Student: The target is a DUF3781 domain-containing protein from Streptococcus: MKEILLASLDKFHTTDLGKVRLQKNLLLREENPVLWAKGFIQRSETKISHKEKNFYVSDNYIVLAINTSSYTIITGHKE

The starting antibody Fv, numbered sequentially along each chain, is: VH: QVQLVQSGAEVKKPGASVKVSCKAFGYTFTNDVMHWVRQAPGQGLEWVGWIMLLTGKTNYAQKFQGRVTMTRDTSISTAYMELSRLRSDDTAVYYCARYHWDWLDAIIWGQGTMVTVSS VL: DIQMTQSPSSVSASVGDRVTIACRASESISIHLNWYQQRPGKAPQLLIYAASNLASGVPSRFSGSGSGTDFTLTINSLQPEDFATYYCQQLKSLSPTFGGGTKLEIK

Computed backbone of the complex, before any changes:
């Protein structure tokens, strides 16, 4: 499952609202929240689950929601 | 089952204000975005603005800036849109639409509220 | 604001026909475009999200395509219940604007 996301890493993108959600909810300093999200997906400790149309990429603290068919990073939040 | 139920039709005079409510049933407010969209008789859909239901943050279309206020009361799962200084071209059906925080295809519309502005 | 232009403004077609509706954005919106169906007297309903993905319960005769600025909605084998007005909406920006609509009339 994680290998599928890693093979498609160059396809990830988000909306202006998605950028705002990532920056605000996760307190990111990154100018490019998509670049940060790609790095997060690549970490060895992150786990991936799949519910219907979304992947959820998580560690003990953070969850990203990604739409599987469009590779849209929808939002992120702290647990 | 999630449902949005809007307040009833309103008739207003030019210069008045109207406040439309949109009550959610079947879930509590989360980090969803509530959009408000209007449709004048025989015309297309026009985006009015949105409110982030958890935080209360808003964004309005430029043409409504200064005349529209969107709020919500999380304790009763209700969102509000207030439009002031009404004029006849504000006559429209006003819809609330909830865009789910993480399900891109989970968009639920209220039934619409007819607001008629006539002298 | 990103302006969305739909064409045609109306189309008349027969049951069984293939209909294509276009939507053009004033600047790139990537794939962040939804299509809605609105039947007379009803609220709009989502058909397509993210340019090409069918919403749950939408018949497979509907399809969407495009990216960047040019998008199409296609209805294959038109059915009587498809009489409606169709709208595109961009969700790329913080001000998610609609197209002007395309009214589909069925003979």
């Amino acid at each position: 499952m994680k290998e599928i996301l890693l093979a498609s890493l160059d396809k990830f993108h988000t909306t202006d609202l998605g950028k705002v959600r990532l920056q605000k909810n996760l307190l990111l300093r990154e100018e490019n929240p998509v670049l940060w999200a790609k790095g997060f997906i690549q970490r060895s400790e992150t786990k991936i689950s799949h519910k219907e149309k979304n992947f959820y990429v998580s560690d003990n603290y953070i969850v990203l929601a990604i739409n599987t068919s469009s590779y849209t990073i929808i939002t992120g939040h702290k647990e | 089952q999630v449902q949005l139920v809007q307040s009833g039709a309103e008739v207003k005079k030019p210069g008045a204000s109207v406040k439309v409510s949109c009550k959610a049933f079947g879930y509590t407010f989360t980090n969803d975005v509530m959009h408000w969209v209007r449709q004048a008789p025989g015309q297309g859909l026009e985006w009015v603005g949105w409110i982030m239901l958890l935080t209360g943050k808003t964004n309005y279309a430029q043409k409504f800036q200064g005349r529209v206020t969107m709020t919500r009361d999380t304790s009763i799962s209700t969102a509000y849109m207030e439009l002031s200084r009404l004029r006849s071209d504000d006559t429209a059906v006003y819809y609330c639409a909830r865009y789910h925080w993480d399900w891109l295809d989970a968009i639920i519309w209220g039934q619409g509220t007819m607001v008629t502005v006539s002298s | 604001d990103i302006q969305m232009t739909q064409s045609p403004s109306s189309v008349s077609a027969s049951v069984g026909d293939r209909v294509t509706i276009a939507c053009r954005a004033s600047e790139s919106i990537s794939i962040h475009l939804n299509w809605y169906q609105q039947r007379p007297g009803k609220a709009p309903q989502l058909l397509i999200y993210a340019a090409s993905n069918l919403a749950s319960g939408v018949p497979s005769r509907f399809s969407g395509s495009g990216s960047g600025t040019d998008f199409t909605l296609t209805i294959n084998s038109l059915q009587p219940e498809d009489f409606a007005t169709y709208y595109c909406q961009q969700l790329k920006s913080l001000s998610p604007t609609f197209g002007g609509g395309t009214k589909l009339e069925i003979k």

How does it sit?

Tutor: All structures and binding effects here are computed, not measured. The third heavy-chain loop lies against the target's strands around N54, Y56 and I74, with heavy-chain D105 forming a salt bridge to target K53. Light-chain loops cover target H13 through L17, and the other heavy-chain loops meet helical target residues L17, R21 and K24.

Student: Heavy-chain W50 rests on target L17, while light-chain K92 makes a salt bridge and backbone hydrogen bond with target D16. Would W50Y with K92A strengthen the grip?

Tutor: No, the predicted grip is far weaker. No reliable pose emerges. Removing the charge opposite D16 is a plausible cause, though neither substitution is isolated.

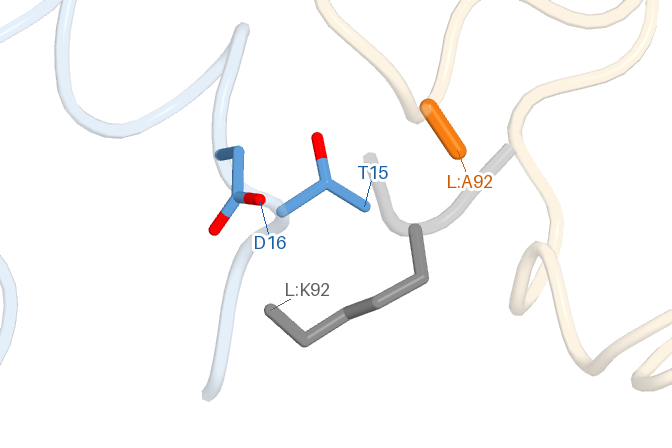
Light-chain K92A near target T15 and D16, with the old side chain gray, the new one orange and target residues blue. Dashes in these pictures mark polar contacts in a single prediction; the text counts only contacts that most of the models share.

Student: Light-chain S56 grazes target K53. Does S56W, with light-chain K92H at the salt bridge, disrupt association?

Tutor: Yes, modelled association is severely disrupted, and the pose is uncertain. Histidine is mostly neutral, so suspicion again falls on the lost charge, although the bulky tryptophan could contribute.

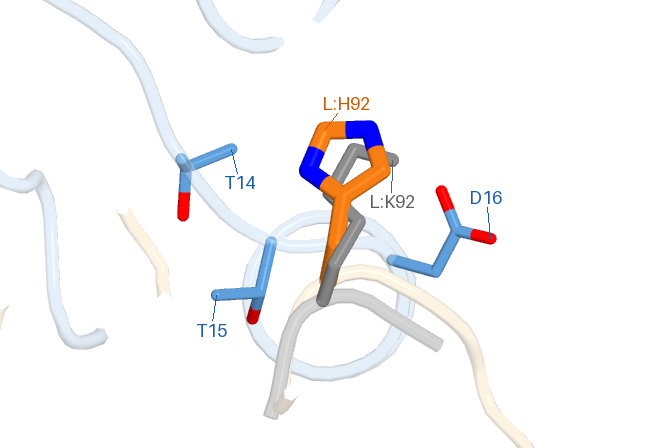
Light-chain K92H near target T14, T15 and D16.

Student: Light-chain I31 touches target H13, and light-chain H32 hydrogen-bonds to it while lying against T14 and T15. Is the I31L, H32Y candidate a stronger binder?

Tutor: No, it is predicted to be weaker. Its contacts cannot be placed confidently, but tyrosine may be too large for the histidine's site.

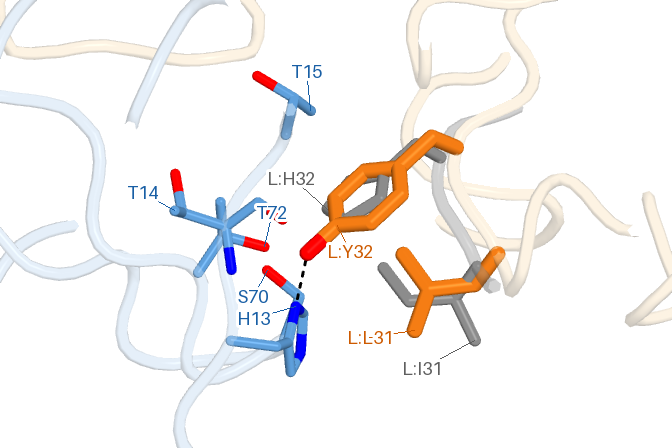
Light-chain I31L and H32Y near target H13, T14, T15, S70 and T72.

Student: Light-chain L91 only brushes target T15. Does L91V favour binding or disfavour it?

Tutor: Neither, the prediction suggests. Valine keeps that marginal contact, so a smaller side chain apparently costs little.

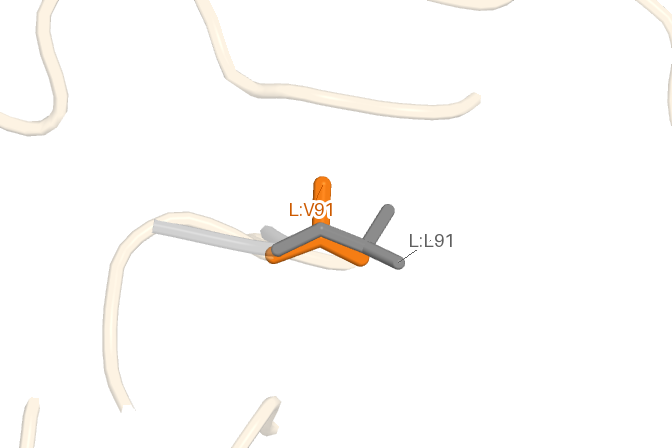
Light-chain L91V, with no target residue close enough to show.

Student: Is light-chain S56T, at the fringe near target K53, an improvement over the parent sequence?

Tutor: No, it is computed to be on par. Threonine hydrogen-bonds to K53, but such a bond may merely replace one with water.

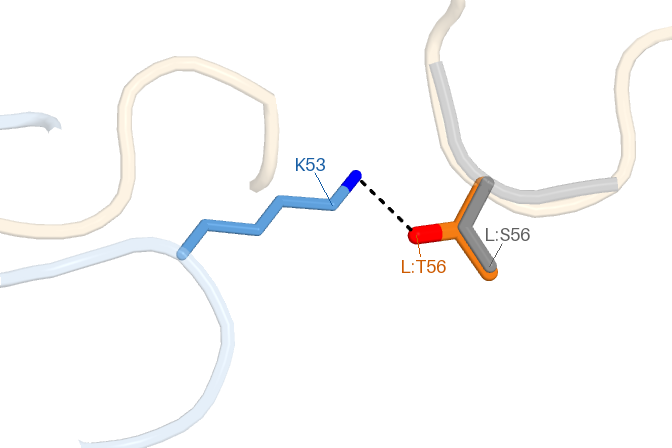
Light-chain S56T near target K53.

Student: Does heavy-chain W50I, replacing the ring against target L17, improve recognition?

Tutor: No, predicted recognition is about the same. Isoleucine makes no lasting contact, and heavy-chain D102 loses its packing against target Y56. The large ring seems dispensable.

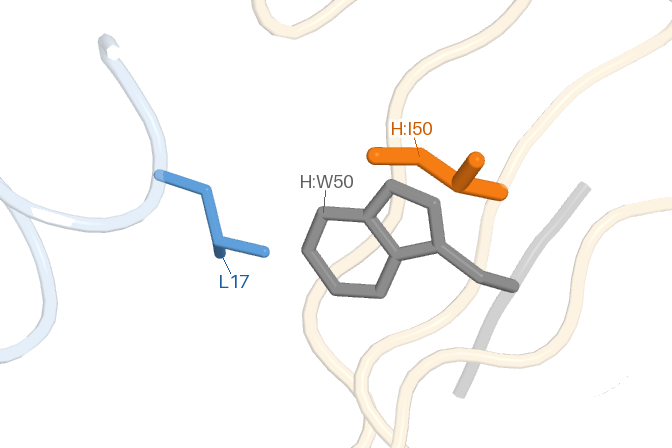
Heavy-chain W50I near target L17.

Student: Heavy-chain T55 scarcely reaches target K24. Would T55I strengthen the grip?

Tutor: No, modelled binding stays roughly where it was. Isoleucine lies against K24, and heavy-chain V33 and M52 meet target L17 and R21, respectively. Extra contacts need not bring a gain.

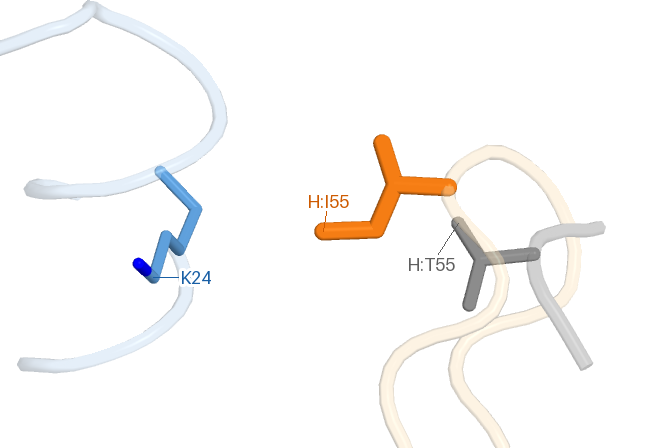
Heavy-chain T55I near target K24.

Student: Heavy-chain W103 covers target K51 through N54, and heavy-chain L104 sits on target N67, T72 and I74. Does W103E with L104E disrupt association?

Tutor: No, predicted association is essentially unaffected. E104 hydrogen-bonds to target N67, S70 and T72. However, E103 approaches the like-charged target E52, and light-chain N53 loses its bond to target S69, so gains and losses may cancel.

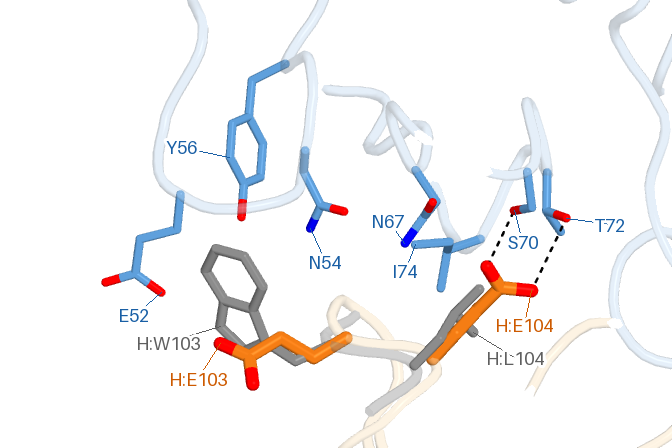
Heavy-chain W103E and L104E near target E52, N54, N67, S70 and T72.

Student: Suppose heavy-chain W103E comes with light-chain I31N, replacing the isoleucine against target H13. Is that candidate a stronger binder?

Tutor: Yes, it is predicted to be stronger, and it becomes the parent sequence. Light-chain N31 hydrogen-bonds to the backbone of target S70, while E103 has no stable contact and heavy-chain D102 loses its packing against target Y56. The new bond may explain the gain, but the substitutions cannot be credited separately.

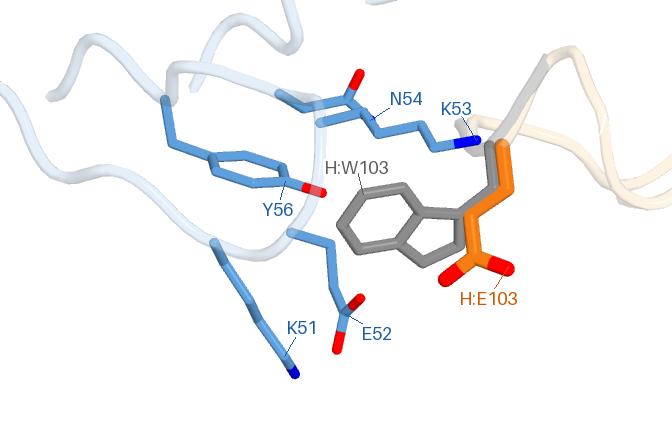
Heavy-chain W103E near target K51 through N54 and Y56.

Student: Light-chain N31 now bonds to target S70, and light-chain N53 to target S69. Does N31H with N53H favour binding or disfavour it?

Tutor: It strongly disfavours predicted binding. H31 keeps the S70 bond and adds one to target T72, but H53 merely touches S69. Heavy-chain W101 also loses its backbone hydrogen bond to target R21. The lost bonds may outweigh the additions.

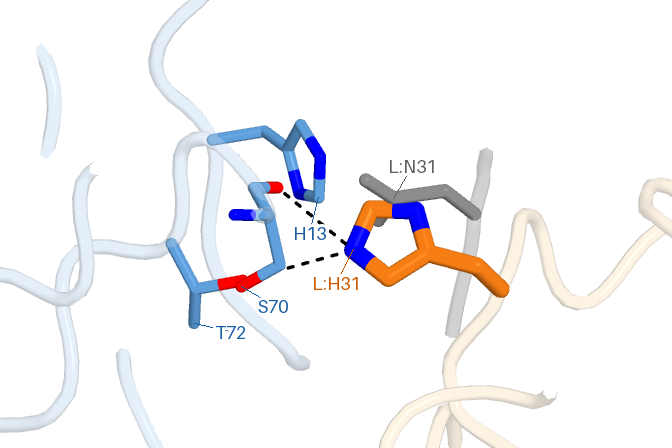
Light-chain N31H near target H13, S70 and T72.

Student: Is light-chain N31H alone, at that S70 contact, an improvement over the parent sequence?

Tutor: No, it is a predicted step backward. Here histidine only skims target H13 and S70, suggesting that the compact amide fits the backbone better. The previous, larger drop probably owes something to N53H.

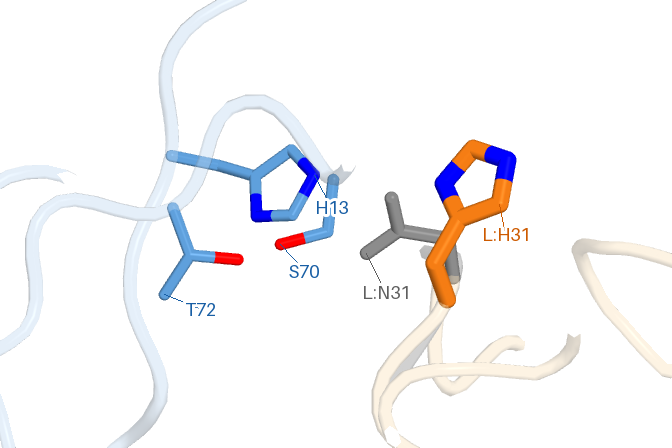
Light-chain N31H as a single substitution, near target H13, S70 and T72.

Student: Heavy-chain W50 and light-chain L94 both contact target L17, and L94 also meets D16. Does W50L with L94V improve recognition?

Tutor: No, computed recognition worsens. V94 keeps both contacts, but L50 hardly reaches L17. Since W50I is tolerated, the cost may come from trimming both sides of this hydrophobic contact at once.

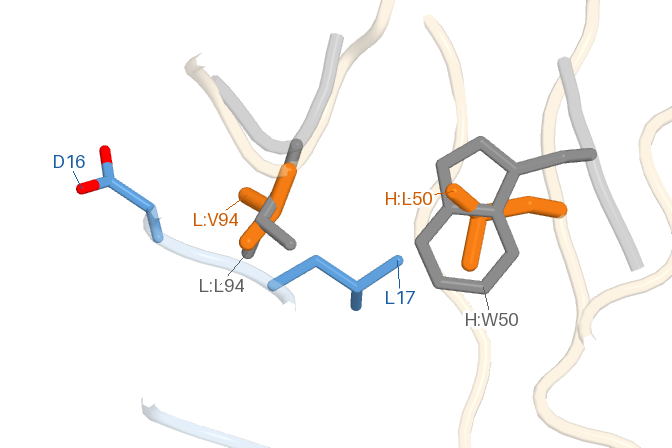
Heavy-chain W50L and light-chain L94V near target D16 and L17.

Student: Heavy-chain N31 bonds through its backbone to target R21, and heavy-chain L104 rests on target N67 and I74. Would N31S with L104E strengthen the grip?

Tutor: No, it weakens the predicted grip. S31 keeps the backbone bond, and E104 bonds to target S70 and T72 but leaves I74. The bonds from heavy-chain W101 to R21 and light-chain N53 to S69 disappear. Glutamate is tolerated in the earlier pairing, so its effect may depend on context.

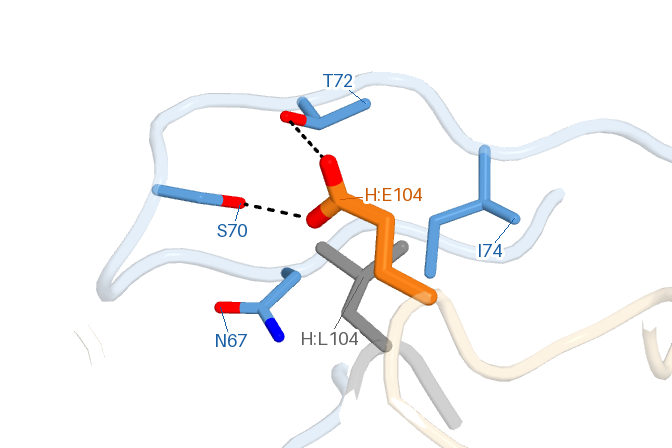
Heavy-chain L104E near target N67, S70, T72 and I74.

Student: Does heavy-chain L104N at that same patch, with light-chain N53Q at the bond to target S69, disrupt association?

Tutor: Yes, modelled association is disrupted. N104 makes only glancing contact with target N67 and I74, Q53 touches S69 without bonding, and heavy-chain W101 again loses its R21 bond. Poorer packing and lost hydrogen bonds could both contribute.

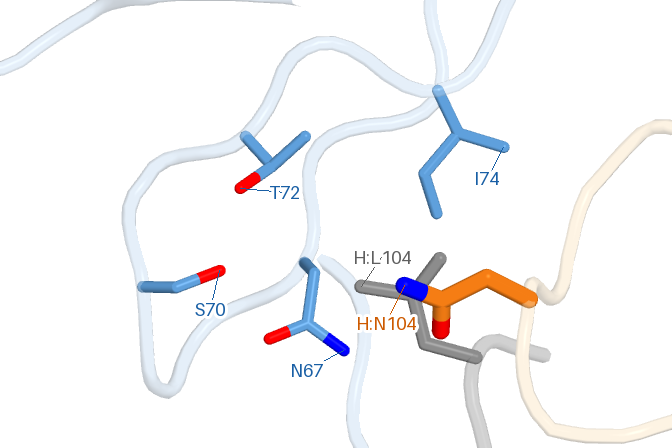
Heavy-chain L104N near target N67, S70, T72 and I74.

Student: Besides its backbone bond to target R21, heavy-chain W101 leans on target T75 and H77. Is the W101F candidate a stronger binder?

Tutor: Yes, it is predicted to be stronger, and W101F joins the parent sequence. Phenylalanine keeps the backbone bond but gives up T75 and H77, while heavy-chain D102 gains contact with target A65. Perhaps the smaller ring lets the loop settle better.

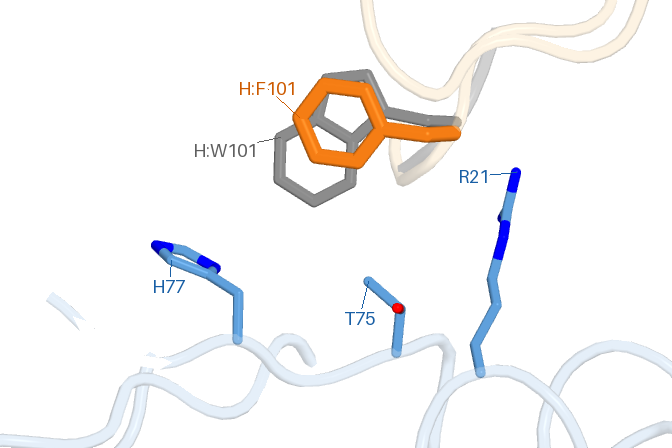
Heavy-chain W101F near target R21, T75 and H77.

Student: Heavy-chain K57 lies near the like-charged target K24. Does K57S, with heavy-chain N31R at the backbone bond to target R21, favour binding or disfavour it?

Tutor: Neither, going by the prediction. R31 keeps that bond and reaches target H77, while S57 makes no persistent contact. Any relief of repulsion may be small, or offset by placing arginine near R21.

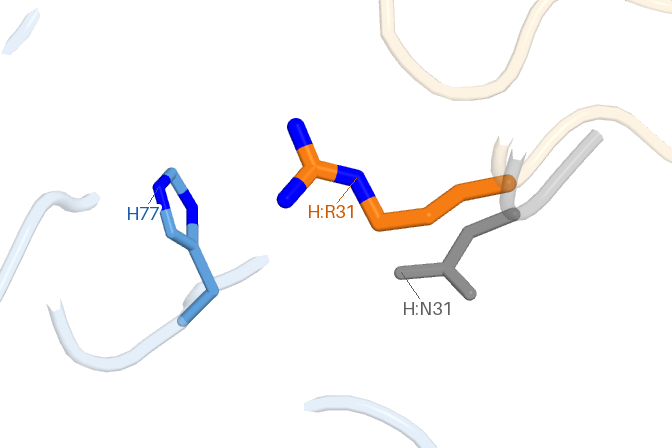
Heavy-chain N31R near target H77.

Student: Is light-chain L91H, where leucine just brushes target T15, an improvement over the parent sequence?

Tutor: No, it is a large predicted step backward. Histidine also just brushes T15. Target T72 trades light-chain H32 for heavy-chain L104, and heavy-chain D102 leaves target A65. These modest shifts do not explain so large a drop.

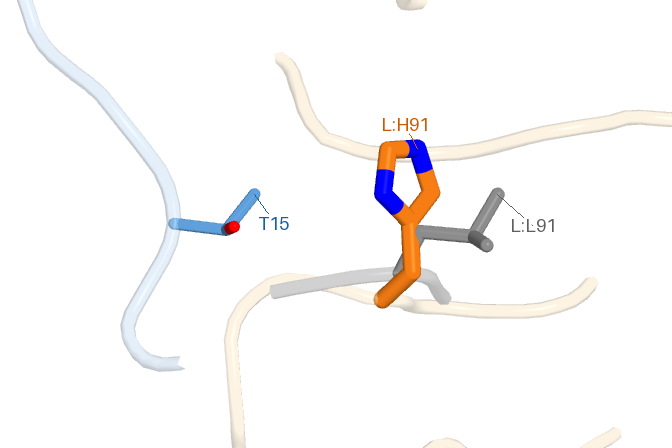
Light-chain L91H near target T15.

Student: Which candidate ranks best overall?

Tutor: The one carrying heavy-chain W101F and W103E with light-chain I31N. Its predicted binding is far better than the starting design's, with moderate confidence in the interface. Its sequence is: VH: QVQLVQSGAEVKKPGASVKVSCKAFGYTFTNDVMHWVRQAPGQGLEWVGWIMLLTGKTNYAQKFQGRVTMTRDTSISTAYMELSRLRSDDTAVYYCARYHFDELDAIIWGQGTMVTVSS VL: DIQMTQSPSSVSASVGDRVTIACRASESISNHLNWYQQRPGKAPQLLIYAASNLASGVPSRFSGSGSGTDFTLTINSLQPEDFATYYCQQLKSLSPTFGGGTKLEIK

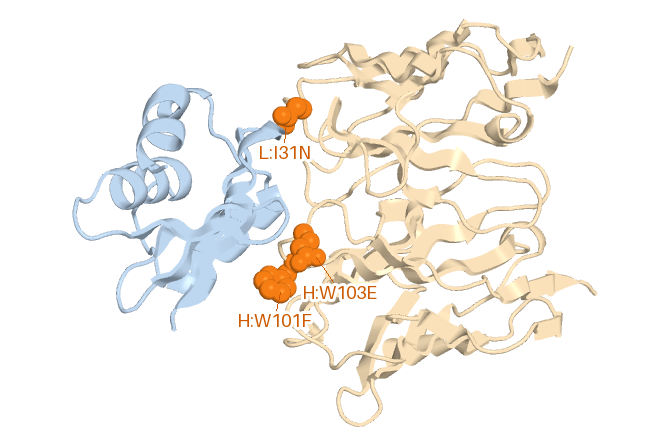
The final complex, with the target pale blue, the binder pale orange and side chains that differ from the start as orange spheres.

Student: What does this target want from a binder?

Tutor: On the light chain, the predictions favour a positive K92 opposite target D16, H32 against target H13, and compact amides at 31 and 53 to hydrogen-bond with target S70 and S69. On the heavy chain, they favour phenylalanine over tryptophan at 101 and need no large ring at 103. The best candidate also keeps heavy-chain backbone bonds to target R21, along with heavy-chain D102, L104 and D105 against target Y56, I74 and K53, respectively.

The predictions argue against histidine at light-chain 31 or 91. Less certainly, because the evidence comes from paired substitutions, they discourage replacing light-chain H32, N53 or K92, or shrinking both hydrophobic side chains around target L17 together.